# Mutating a minibinder against a YbgC/FadM family acyl-CoA thioesterase

Target thioesterase sequence: MAYHATYLRWAERARTESLRDMGLPHSLMMERHDSILVVRRIEVEYWRPARLDDALVVETRVIAVKGVTLVLDQRMVQGAVTLAALRVELACVDRHGLRPKRIPEPWRSALSGAPGSTEKGE

Starting binder, 71 residues: SVEEKLEDLLKEFEAIDFDSENVFEDMDAFYDNFEELLEELKEEDPEEEEELMAEFKKVDDEFFEELRKRR

A model of the two together, with the target as the first chain:
Amino acid sequence: MAYHATYLRWAERARTESLRDMGLPHSLMMERHDSILVVRRIEVEYWRPARLDDALVVETRVIAVKGVTLVLDQRMVQGAVTLAALRVELACVDRHGLRPKRIPEPWRSALSGAPGSTEKGE
Amino acid sequence: SVEEKLEDLLKEFEAIDFDSENVFEDMDAFYDNFEELLEELKEEDPEEEEELMAEFKKVDDEFFEELRKRR
């Protein structure tokens, strides 16, 4: 049985890996723009516990790219079964004072056109 | 006018309370208004729109300082 915090950790890893797979890792945003994406809000709906021996997949979709806010849907899936659904709101902030900043290019354009991604939970 | 809307936009930005729990929503609304102004400017003065967009892509803080200079 997976703990609730485990789903949040897998979702965070999937978001990080999705950016890396796009060639736009979070570290580059920090280096080039002094900006980071931080979670402001997560809504989670738990449907079923994870099976210990089965592969888990995190599906990630961009719902909205606003000025400073990024809204994602993420789903925890084993086979054809959805285990949990998340709505994640992230905000772009400066890494020092955490003041809101516009999501920079090329992240803004890349996220707006993203087809969705699938990442393994482990 | 575009100039009146620019002045209103700068007032909106300067009125944002960066310590408020609403700051992210206020910043999103500000950028929505900014994007609308750029679209209007593109129709009325495309060269000015192109110039503002070039400054906008640099750095947010530098961009708003440049807007203040134009007013």
């Amino acid at each position: 049985m997976a703990y609730h915090a485990t789903y949040l950790r897998w979702a965070e890893r999937a978001r990080t890996e999705s950016l890396r797979d796009m060639g736009l890792p979070h570290s580059l945003m920090m280096e080039r723009h002094d900006s980071i994406l931080v979670v402001r809000r997560i809504e989670v709906e738990y449907w079923r516990p994870a099976r210990l021996d089965d592969a888990l997949v995190v599906e990630t979709r961009v719902i909205a790219v606003k000025g400073v806010t990024l809204v994602l849907d993420q789903r925890m899936v084993q086979g054809a079964v959805t285990l949990a659904a998340l709505r994640v709101e992230l905000a772009c902030v400066d890494r020092h004072g955490l003041r809101p900043k516009r999501i920079p290019e090329p992240w803004r354009s890349a996220l707006s056109g993203a087809p969705g991604s699938t990442e393994k939970g482990e | 006018s575009v100039e009146e809307k620019l002045e209103d936009l700068l007032k909106e930005f300067e009125a944002i309370d960066f310590d408020s729990e609403n700051v992210f929503e206020d910043m999103d609304a500000f950028y929505d208004n900014f994007e609308e102004l750029l679209e209007e400017l593109k129709e009325e003065d495309p060269e000015e729109e192109e110039e503002l967009m070039a400054e906008f892509k640099k750095v947010d803080d530098e961009f708003f300082e440049e807007l203040r200079k134009r007013r």

The site on the target combines strand residues, including Arg40, Thr69, Ala91 and Asp94, with two loops. One runs from Lys66 to Val68, and the other, rich in positive charge, from Leu98 to Arg102.

All structures and outcomes here are computed rather than measured, so real binding may differ. Each round mutates the parent, meaning the best design so far.

## Round 1: E35D

Problem: What does shortening an acidic side chain in helix 2 do?

Solution: E35D is predicted to strengthen binding and is carried forward. Asp35 keeps the salt bridge to target Arg102, but the pose shifts. Binder Phe56 leaves Arg102, while binder Asp60 pairs with target Arg99 and binder Phe64 settles against target Asp94 and Arg99. These new helix 3 contacts may explain the gain.

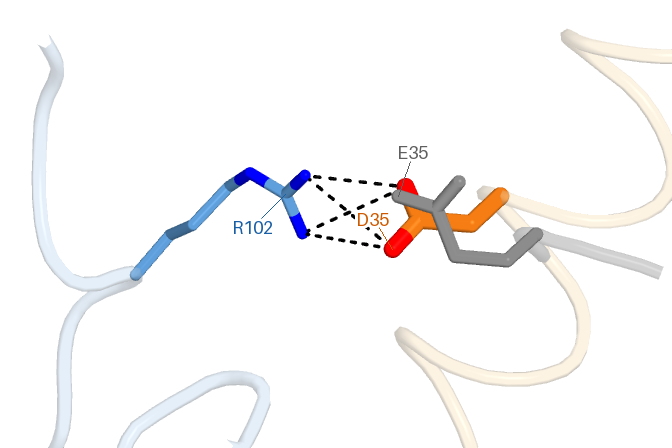
E35D, with the old side chain in gray, the new one in orange and target Arg102 in blue. Each close-up shows one of several predicted models, with close polar atoms joined by dashes; only those that persist from model to model count as bonds in the text.

## Round 2: F24Y

Problem: What follows from adding a hydroxyl to this helix 2 ring?

Solution: F24Y ranks about level with the parent, which stays. Tyrosine still lies against target Arg40, Ala91 and Pro100, though no longer Val68, so either ring seems acceptable.

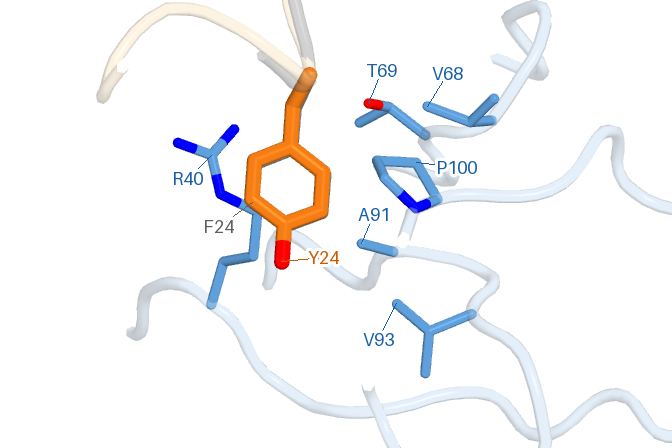
F24Y beside target Arg40, Val68, Ala91 and Pro100.

## Round 3: D28N

Problem: How does a neutral amide compare with this helix 2 aspartate?

Solution: D28N leaves predicted binding essentially unchanged and is not kept. Asparagine retains hydrogen bonds to the target's Gly67 and Val68 backbone and Thr69 side chain, losing the one to the Thr69 backbone. The charge itself appears dispensable.

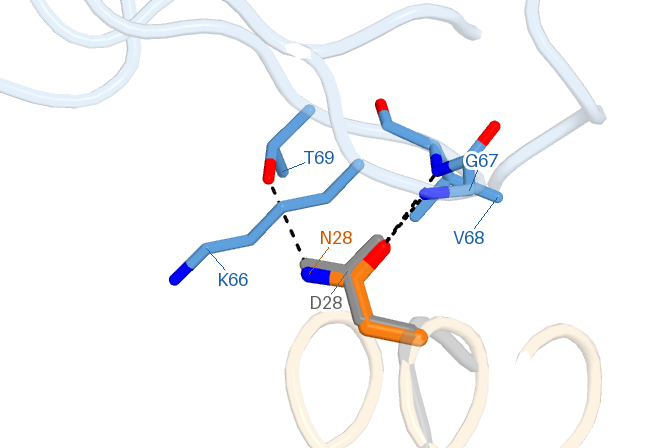
D28N with target Lys66, Gly67, Val68 and Thr69.

## Round 4: F64L

Problem: What happens when leucine replaces this helix 3 ring?

Solution: With F64L the ranking holds steady, and the parent remains. Like phenylalanine, leucine touches target Asp94, Leu98 and Arg99, suggesting that this patch does not require an aromatic partner.

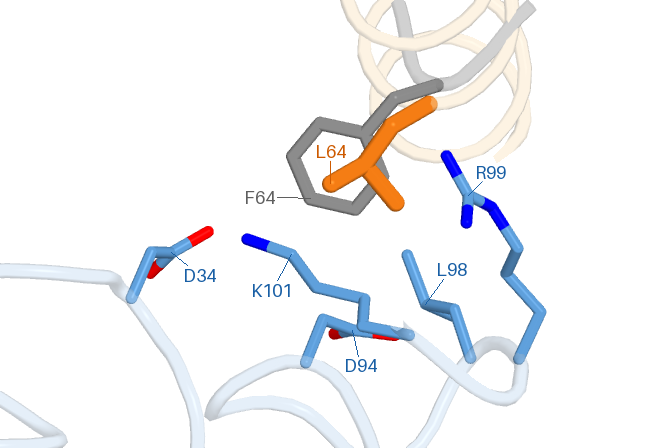
F64L near target Asp94, Leu98 and Arg99.

## Round 5: K5Q, K42A, R71Q

Problem: What comes of removing positive charges from helix 1, helix 2 and the binder's tail?

Solution: K5Q, K42A and R71Q together rank about the same and are set aside. Binder positions 5 and 42 have no lasting target contact before or after, and Gln71 rests on target Leu98 as arginine does.

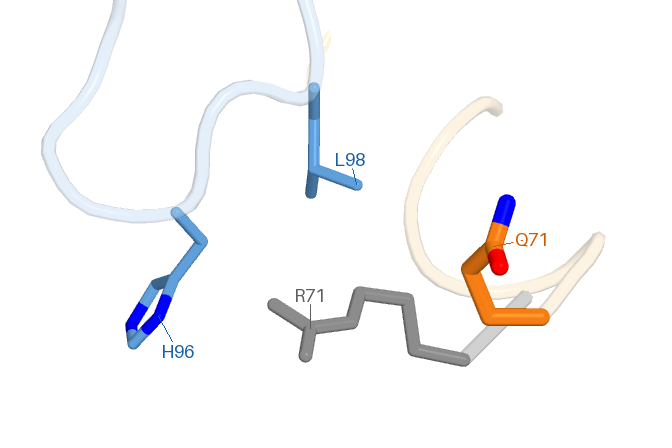
R71Q beside target His96 and Leu98.

## Round 6: V23F

Problem: How does phenylalanine fare in place of this helix 2 valine?

Solution: V23F ranks far lower and is dropped. Valine sits against target Pro100, whereas the mutant cannot be placed reliably on the target. The ring is probably too bulky for that space.

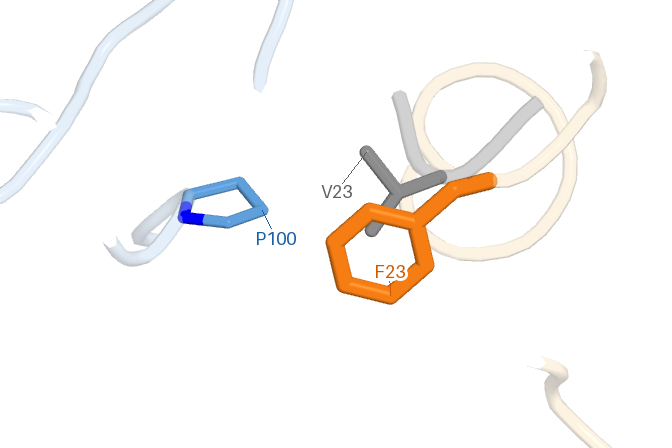
V23F next to target Pro100.

## Round 7: F24Q, R71M

Problem: What if a helix 2 ring becomes an amide and the last residue becomes methionine?

Solution: F24Q with R71M is predicted to weaken binding greatly, so the parent stays. In the parent, Phe24 covers target Arg40, Val68, Ala91 and Pro100, and Arg71 touches target Leu98. The mutant has no dependable pose. Losing the ring from a mostly nonpolar patch is the likelier cause, though neither mutation is tested alone.

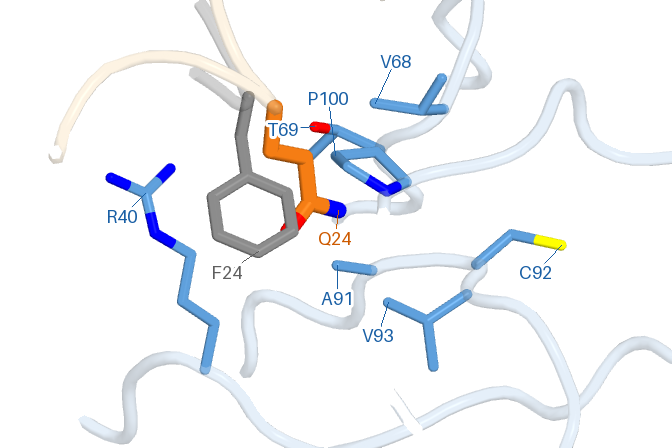
F24Q overlaid on the parent's pose, with target Arg40, Val68, Ala91 and Pro100.

## Round 8: E25P

Problem: What does proline do early in helix 2?

Solution: The modelled interaction gets weaker with E25P, which is discarded. Glutamate forms a salt bridge with target Arg40, while proline makes no persistent contact. The lost charge pair plausibly accounts for this, although proline may also strain the helix.

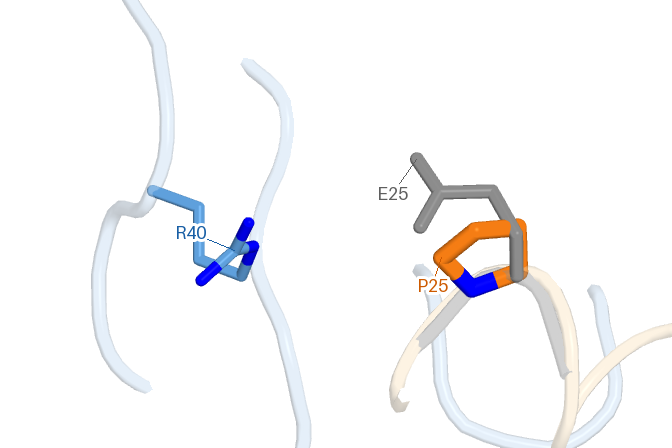
E25P beside target Arg40.

## Round 9: F24Y, F64M, R71Q

Problem: How do tyrosine in helix 2, methionine in helix 3 and a terminal glutamine work together?

Solution: F24Y, F64M and R71Q rank higher, giving a new parent. Tyr24 keeps the ring's contacts except target Val68, Met64 touches target Asp94 and Arg99 but not Leu98, and Gln71 stays on Leu98. Elsewhere, binder Phe63 meets target Arg99, binder Leu67 meets target Leu98, and binder Arg68 forms a salt bridge with target Asp34. Helix 3 may be better seated, but no single mutation can take the credit.

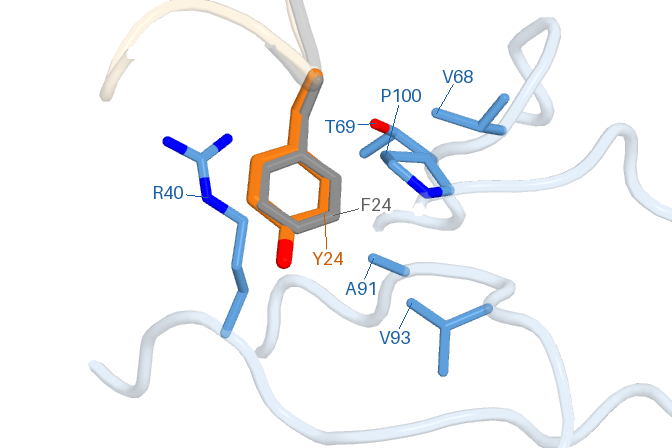
F24Y among target Arg40, Val68, Ala91 and Pro100.

## Round 10: D28E, Y31Q, Q71K

Problem: What results from a longer acid and a ring-to-amide swap in helix 2, plus a terminal lysine?

Solution: Predicted binding is much weaker with D28E, Y31Q and Q71K, and none is kept. The parent's Asp28 hydrogen-bonds to target Gly67 through Thr69, its Tyr31 lies on target Gly67, Val68 and Arg102, and its Gln71 touches target Leu98. No trustworthy arrangement emerges for the mutant, perhaps because two neighbours holding the same loop change at once.

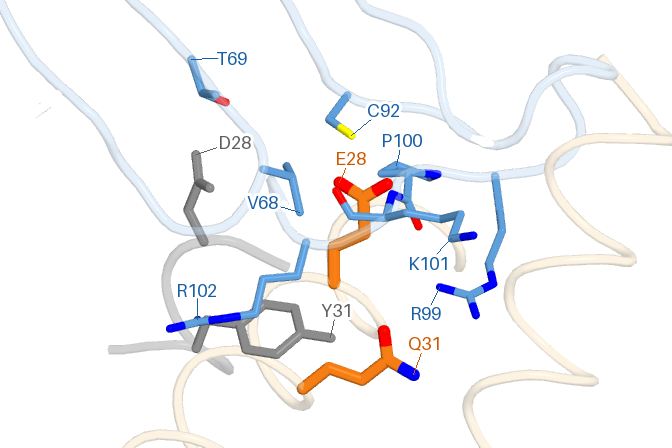
D28E and Y31Q overlaid on the parent's pose, with target Val68, Thr69 and Arg102.

## Round 11: D28H, Y31V, Q71L

Problem: What about histidine, valine and leucine at those same positions?

Solution: D28H, Y31V and Q71L rank far below the parent, which stands. The binder adopts a different pose, with His28 on target Trp47, Val31 on target Trp47 and Arg48, and Leu71 on target Arg87. The hydrogen bonds to target Gly67 through Thr69 are gone, and the new packing seems a poor substitute.

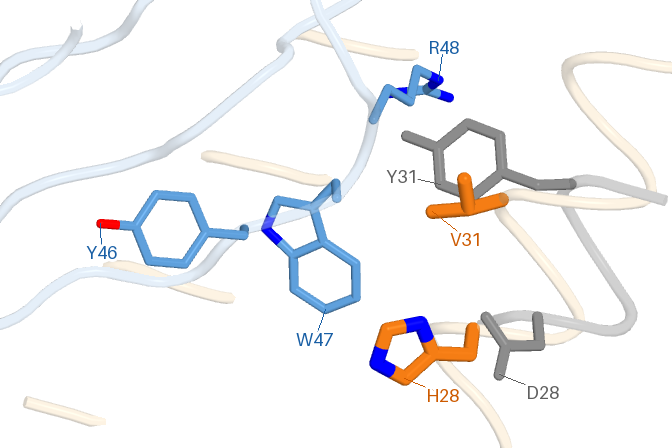
D28H and Y31V with the binders superimposed, near target Tyr46, Trp47 and Arg48.

## Round 12: M27A

Problem: What does trimming this helix 2 methionine to a methyl group do?

Solution: M27A is predicted to weaken binding and is not adopted. Alanine still touches target Val68 and Pro100, so the partners alone do not explain the drop. It presumably fills the space between them less completely.

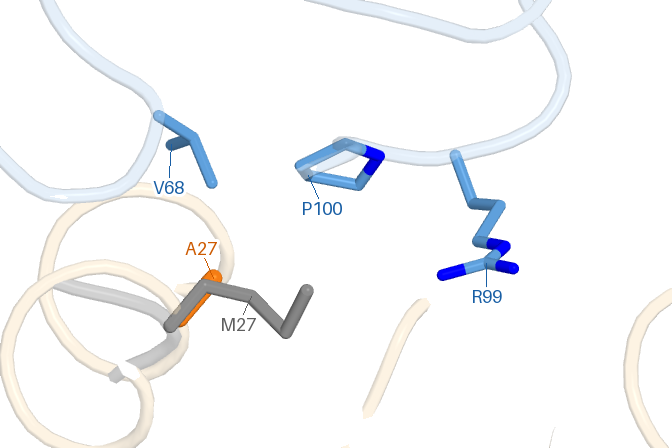
M27A with target Val68, Arg99 and Pro100.

## Round 13: D28A

Problem: How does alanine compare with aspartate at this helix 2 position?

Solution: The modelled interaction gets far weaker, and D28A is rejected. Alanine's side chain cannot make aspartate's hydrogen bonds to target Gly67, Val68 and Thr69, and the binder's placement becomes uncertain. Since asparagine is tolerated, hydrogen bonding probably matters more than charge.

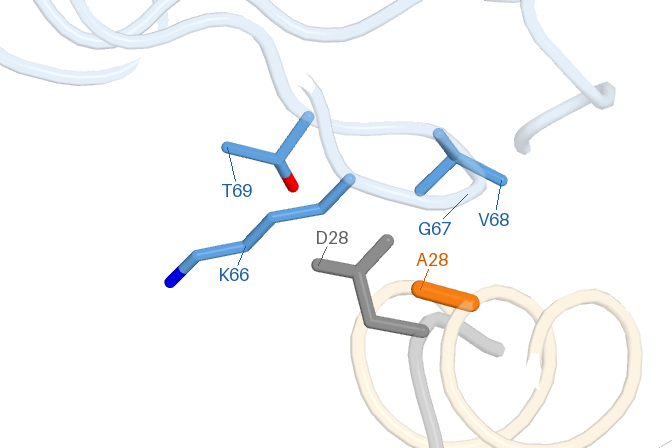
D28A overlaid on the parent's pose, with target Lys66 through Thr69.

## Round 14: M27L

Problem: What if branched leucine replaces the flexible methionine in helix 2?

Solution: M27L makes the modelled interaction stronger and joins the parent. Leucine keeps the contacts with target Val68 and Pro100, and binder Tyr24 now reaches Val68 too. Leucine may supply the bulk that alanine lacks, with less flexibility than methionine.

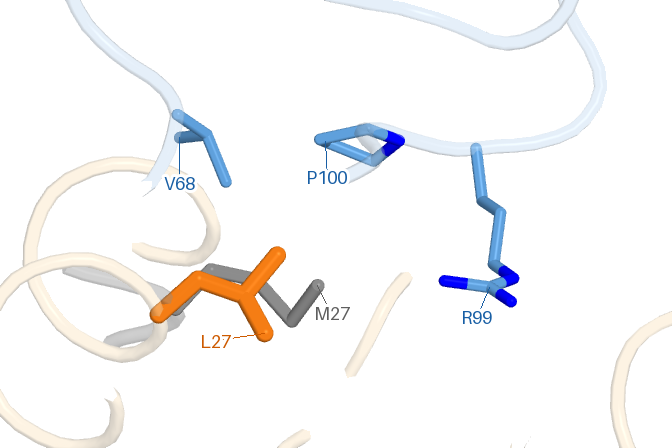
M27L beside target Val68, Arg99 and Pro100.

## Round 15: Y24M, E25S, D28A

Problem: What happens when helix 2 trades a ring and two acids for methionine, serine and alanine?

Solution: Y24M, E25S and D28A rank much lower and are left behind. The pose shifts, and Met24 keeps target Arg40 and Pro100 but loses Val68 and Ala91. Ser25 only grazes target Arg40, and Ala28 offers faint contact in place of hydrogen bonds. Binder Asp32 picks up a bond to the target's Gly67 backbone, apparently too little to compensate. Given round 13, D28A could explain much of the fall.

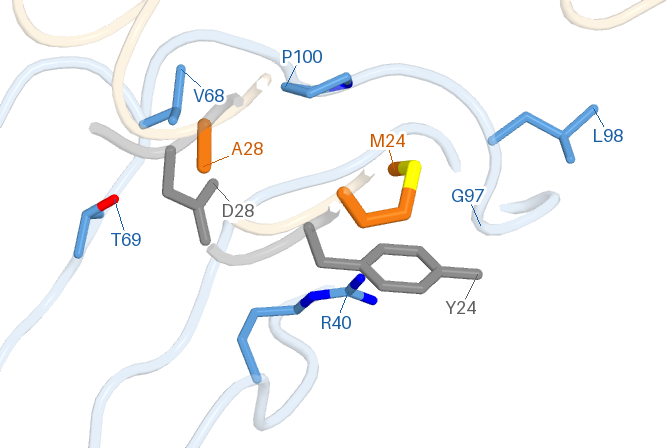
Y24M and D28A with the binders superimposed, near target Arg40, Val68, Thr69 and Pro100.

## Round 16: F18P

Problem: How does proline fare in the loop before helix 2?

Solution: Binding is expected to weaken with F18P, so the parent is retained. Phenylalanine leans on target Arg99 and Pro100, while proline has no stable partner. A backbone hydrogen bond between binder Asp60 and target Arg99 also disappears, and both losses may contribute.

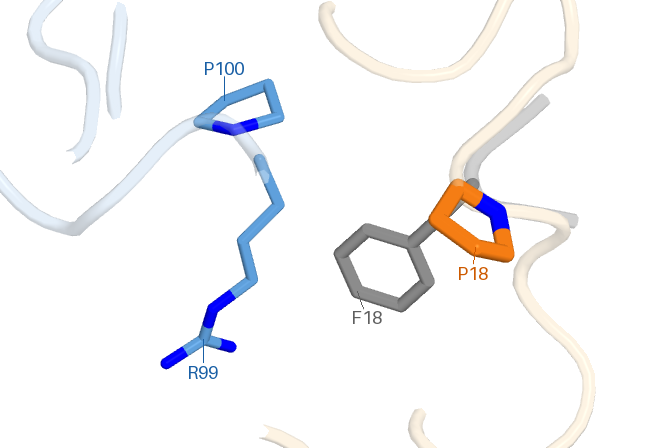
F18P near target Arg99 and Pro100.

## Round 17: M64H

Problem: What does a polar ring do in place of this helix 3 methionine?

Solution: M64H is predicted to weaken binding sharply and is dropped. In the current parent, methionine spans target Asp94, Leu98, Arg99 and Lys101, of which histidine reaches only Lys101. Target Arg99 also loses binder Asp60 and Phe63, gains a salt bridge with binder Asp19, and lies near the like charge of binder Arg70. As phenylalanine and leucine are tolerated here, the position seems to need hydrophobic bulk.

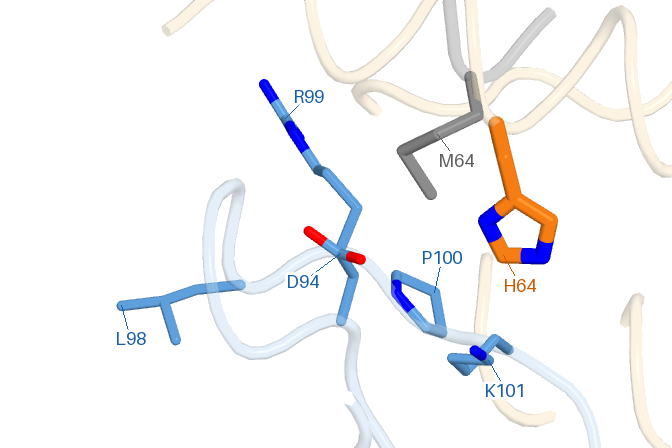
M64H with target Asp94, Leu98, Arg99 and Lys101.

## Round 18: E49A, F63K

Problem: What follows when helix 3 loses an acid and swaps a ring for lysine?

Solution: E49A with F63K ranks higher, and both are carried forward. Position 49 has no regular target contact either way. Lys63 gives up phenylalanine's contact with target Arg99, and binder Leu67 leaves target Leu98. The contacts do not explain this gain.

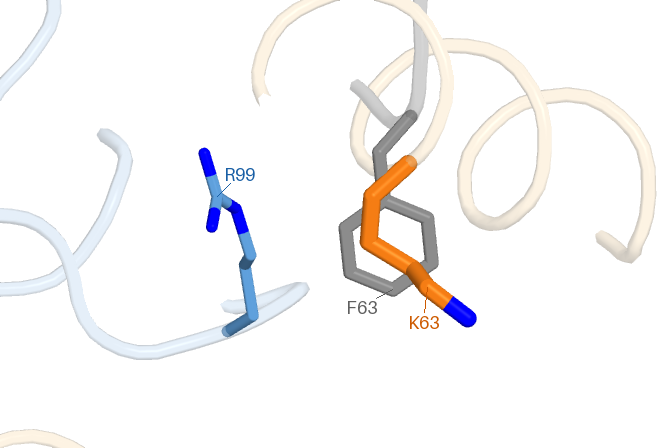
F63K beside target Arg99.

## Round 19: L27V, D28E

Problem: How do a smaller nonpolar residue and a longer acid fare side by side in helix 2?

Solution: The modelled interaction gets much weaker with L27V and D28E, and the parent stays. Val27 still touches target Val68 and Pro100, and Glu28 keeps aspartate's hydrogen bonds. However, binder Tyr24 and Tyr31 both lose target Val68, and binder Glu25 loses its salt bridge with target Arg40. The altered lengths may nudge the helix out of place, though the two effects cannot be separated.

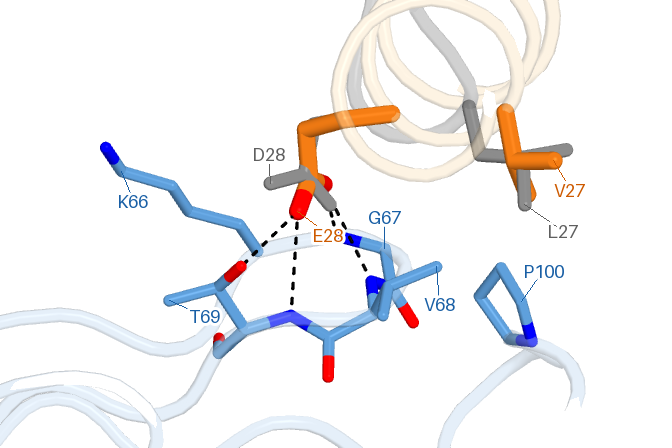
L27V and D28E with target Lys66 through Thr69 and Pro100.

## The resulting design

The best design comes from round 18. It carries F24Y, M27L, E35D, E49A, F63K, F64M and R71Q, ranks far above the start, and has a confidently predicted interface.

Final sequence: SVEEKLEDLLKEFEAIDFDSENVYEDLDAFYDNFDELLEELKEEDPEEAEELMAEFKKVDDEKMEELRKRQ

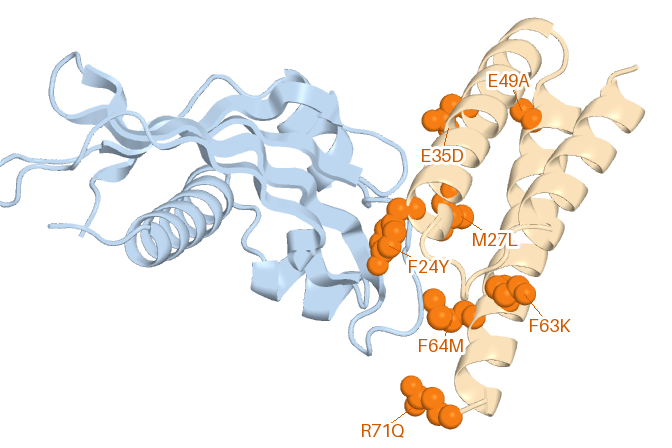
The final complex, with the target in pale blue, the binder in pale orange and side chains that differ from the start as orange spheres.

## What this target wants from a binder

The predictions favor a helix that lays nonpolar side chains over target Val68 and Pro100: a compact valine at binder position 23, an aromatic ring at 24 and leucine at 27. Beside them, position 28 needs a short hydrogen-bonding side chain, aspartate or asparagine, facing target Gly67 through Thr69. Binder Tyr31 covers the same loop, though its role is never tested alone.

Around this core, the favored designs pair binder Glu25, Asp35 and Asp60 with target Arg40, Arg102 and Arg99, respectively. Binder Phe18 and a hydrophobic residue such as methionine at 64 add packing around target Arg99.

The predictions argue against a bulky ring at binder position 23, alanine at 27 or 28, proline at 18 or 25, and histidine at 64. Combinations that remove the ring at 24 or 31, or enlarge residue 28, also rank far lower.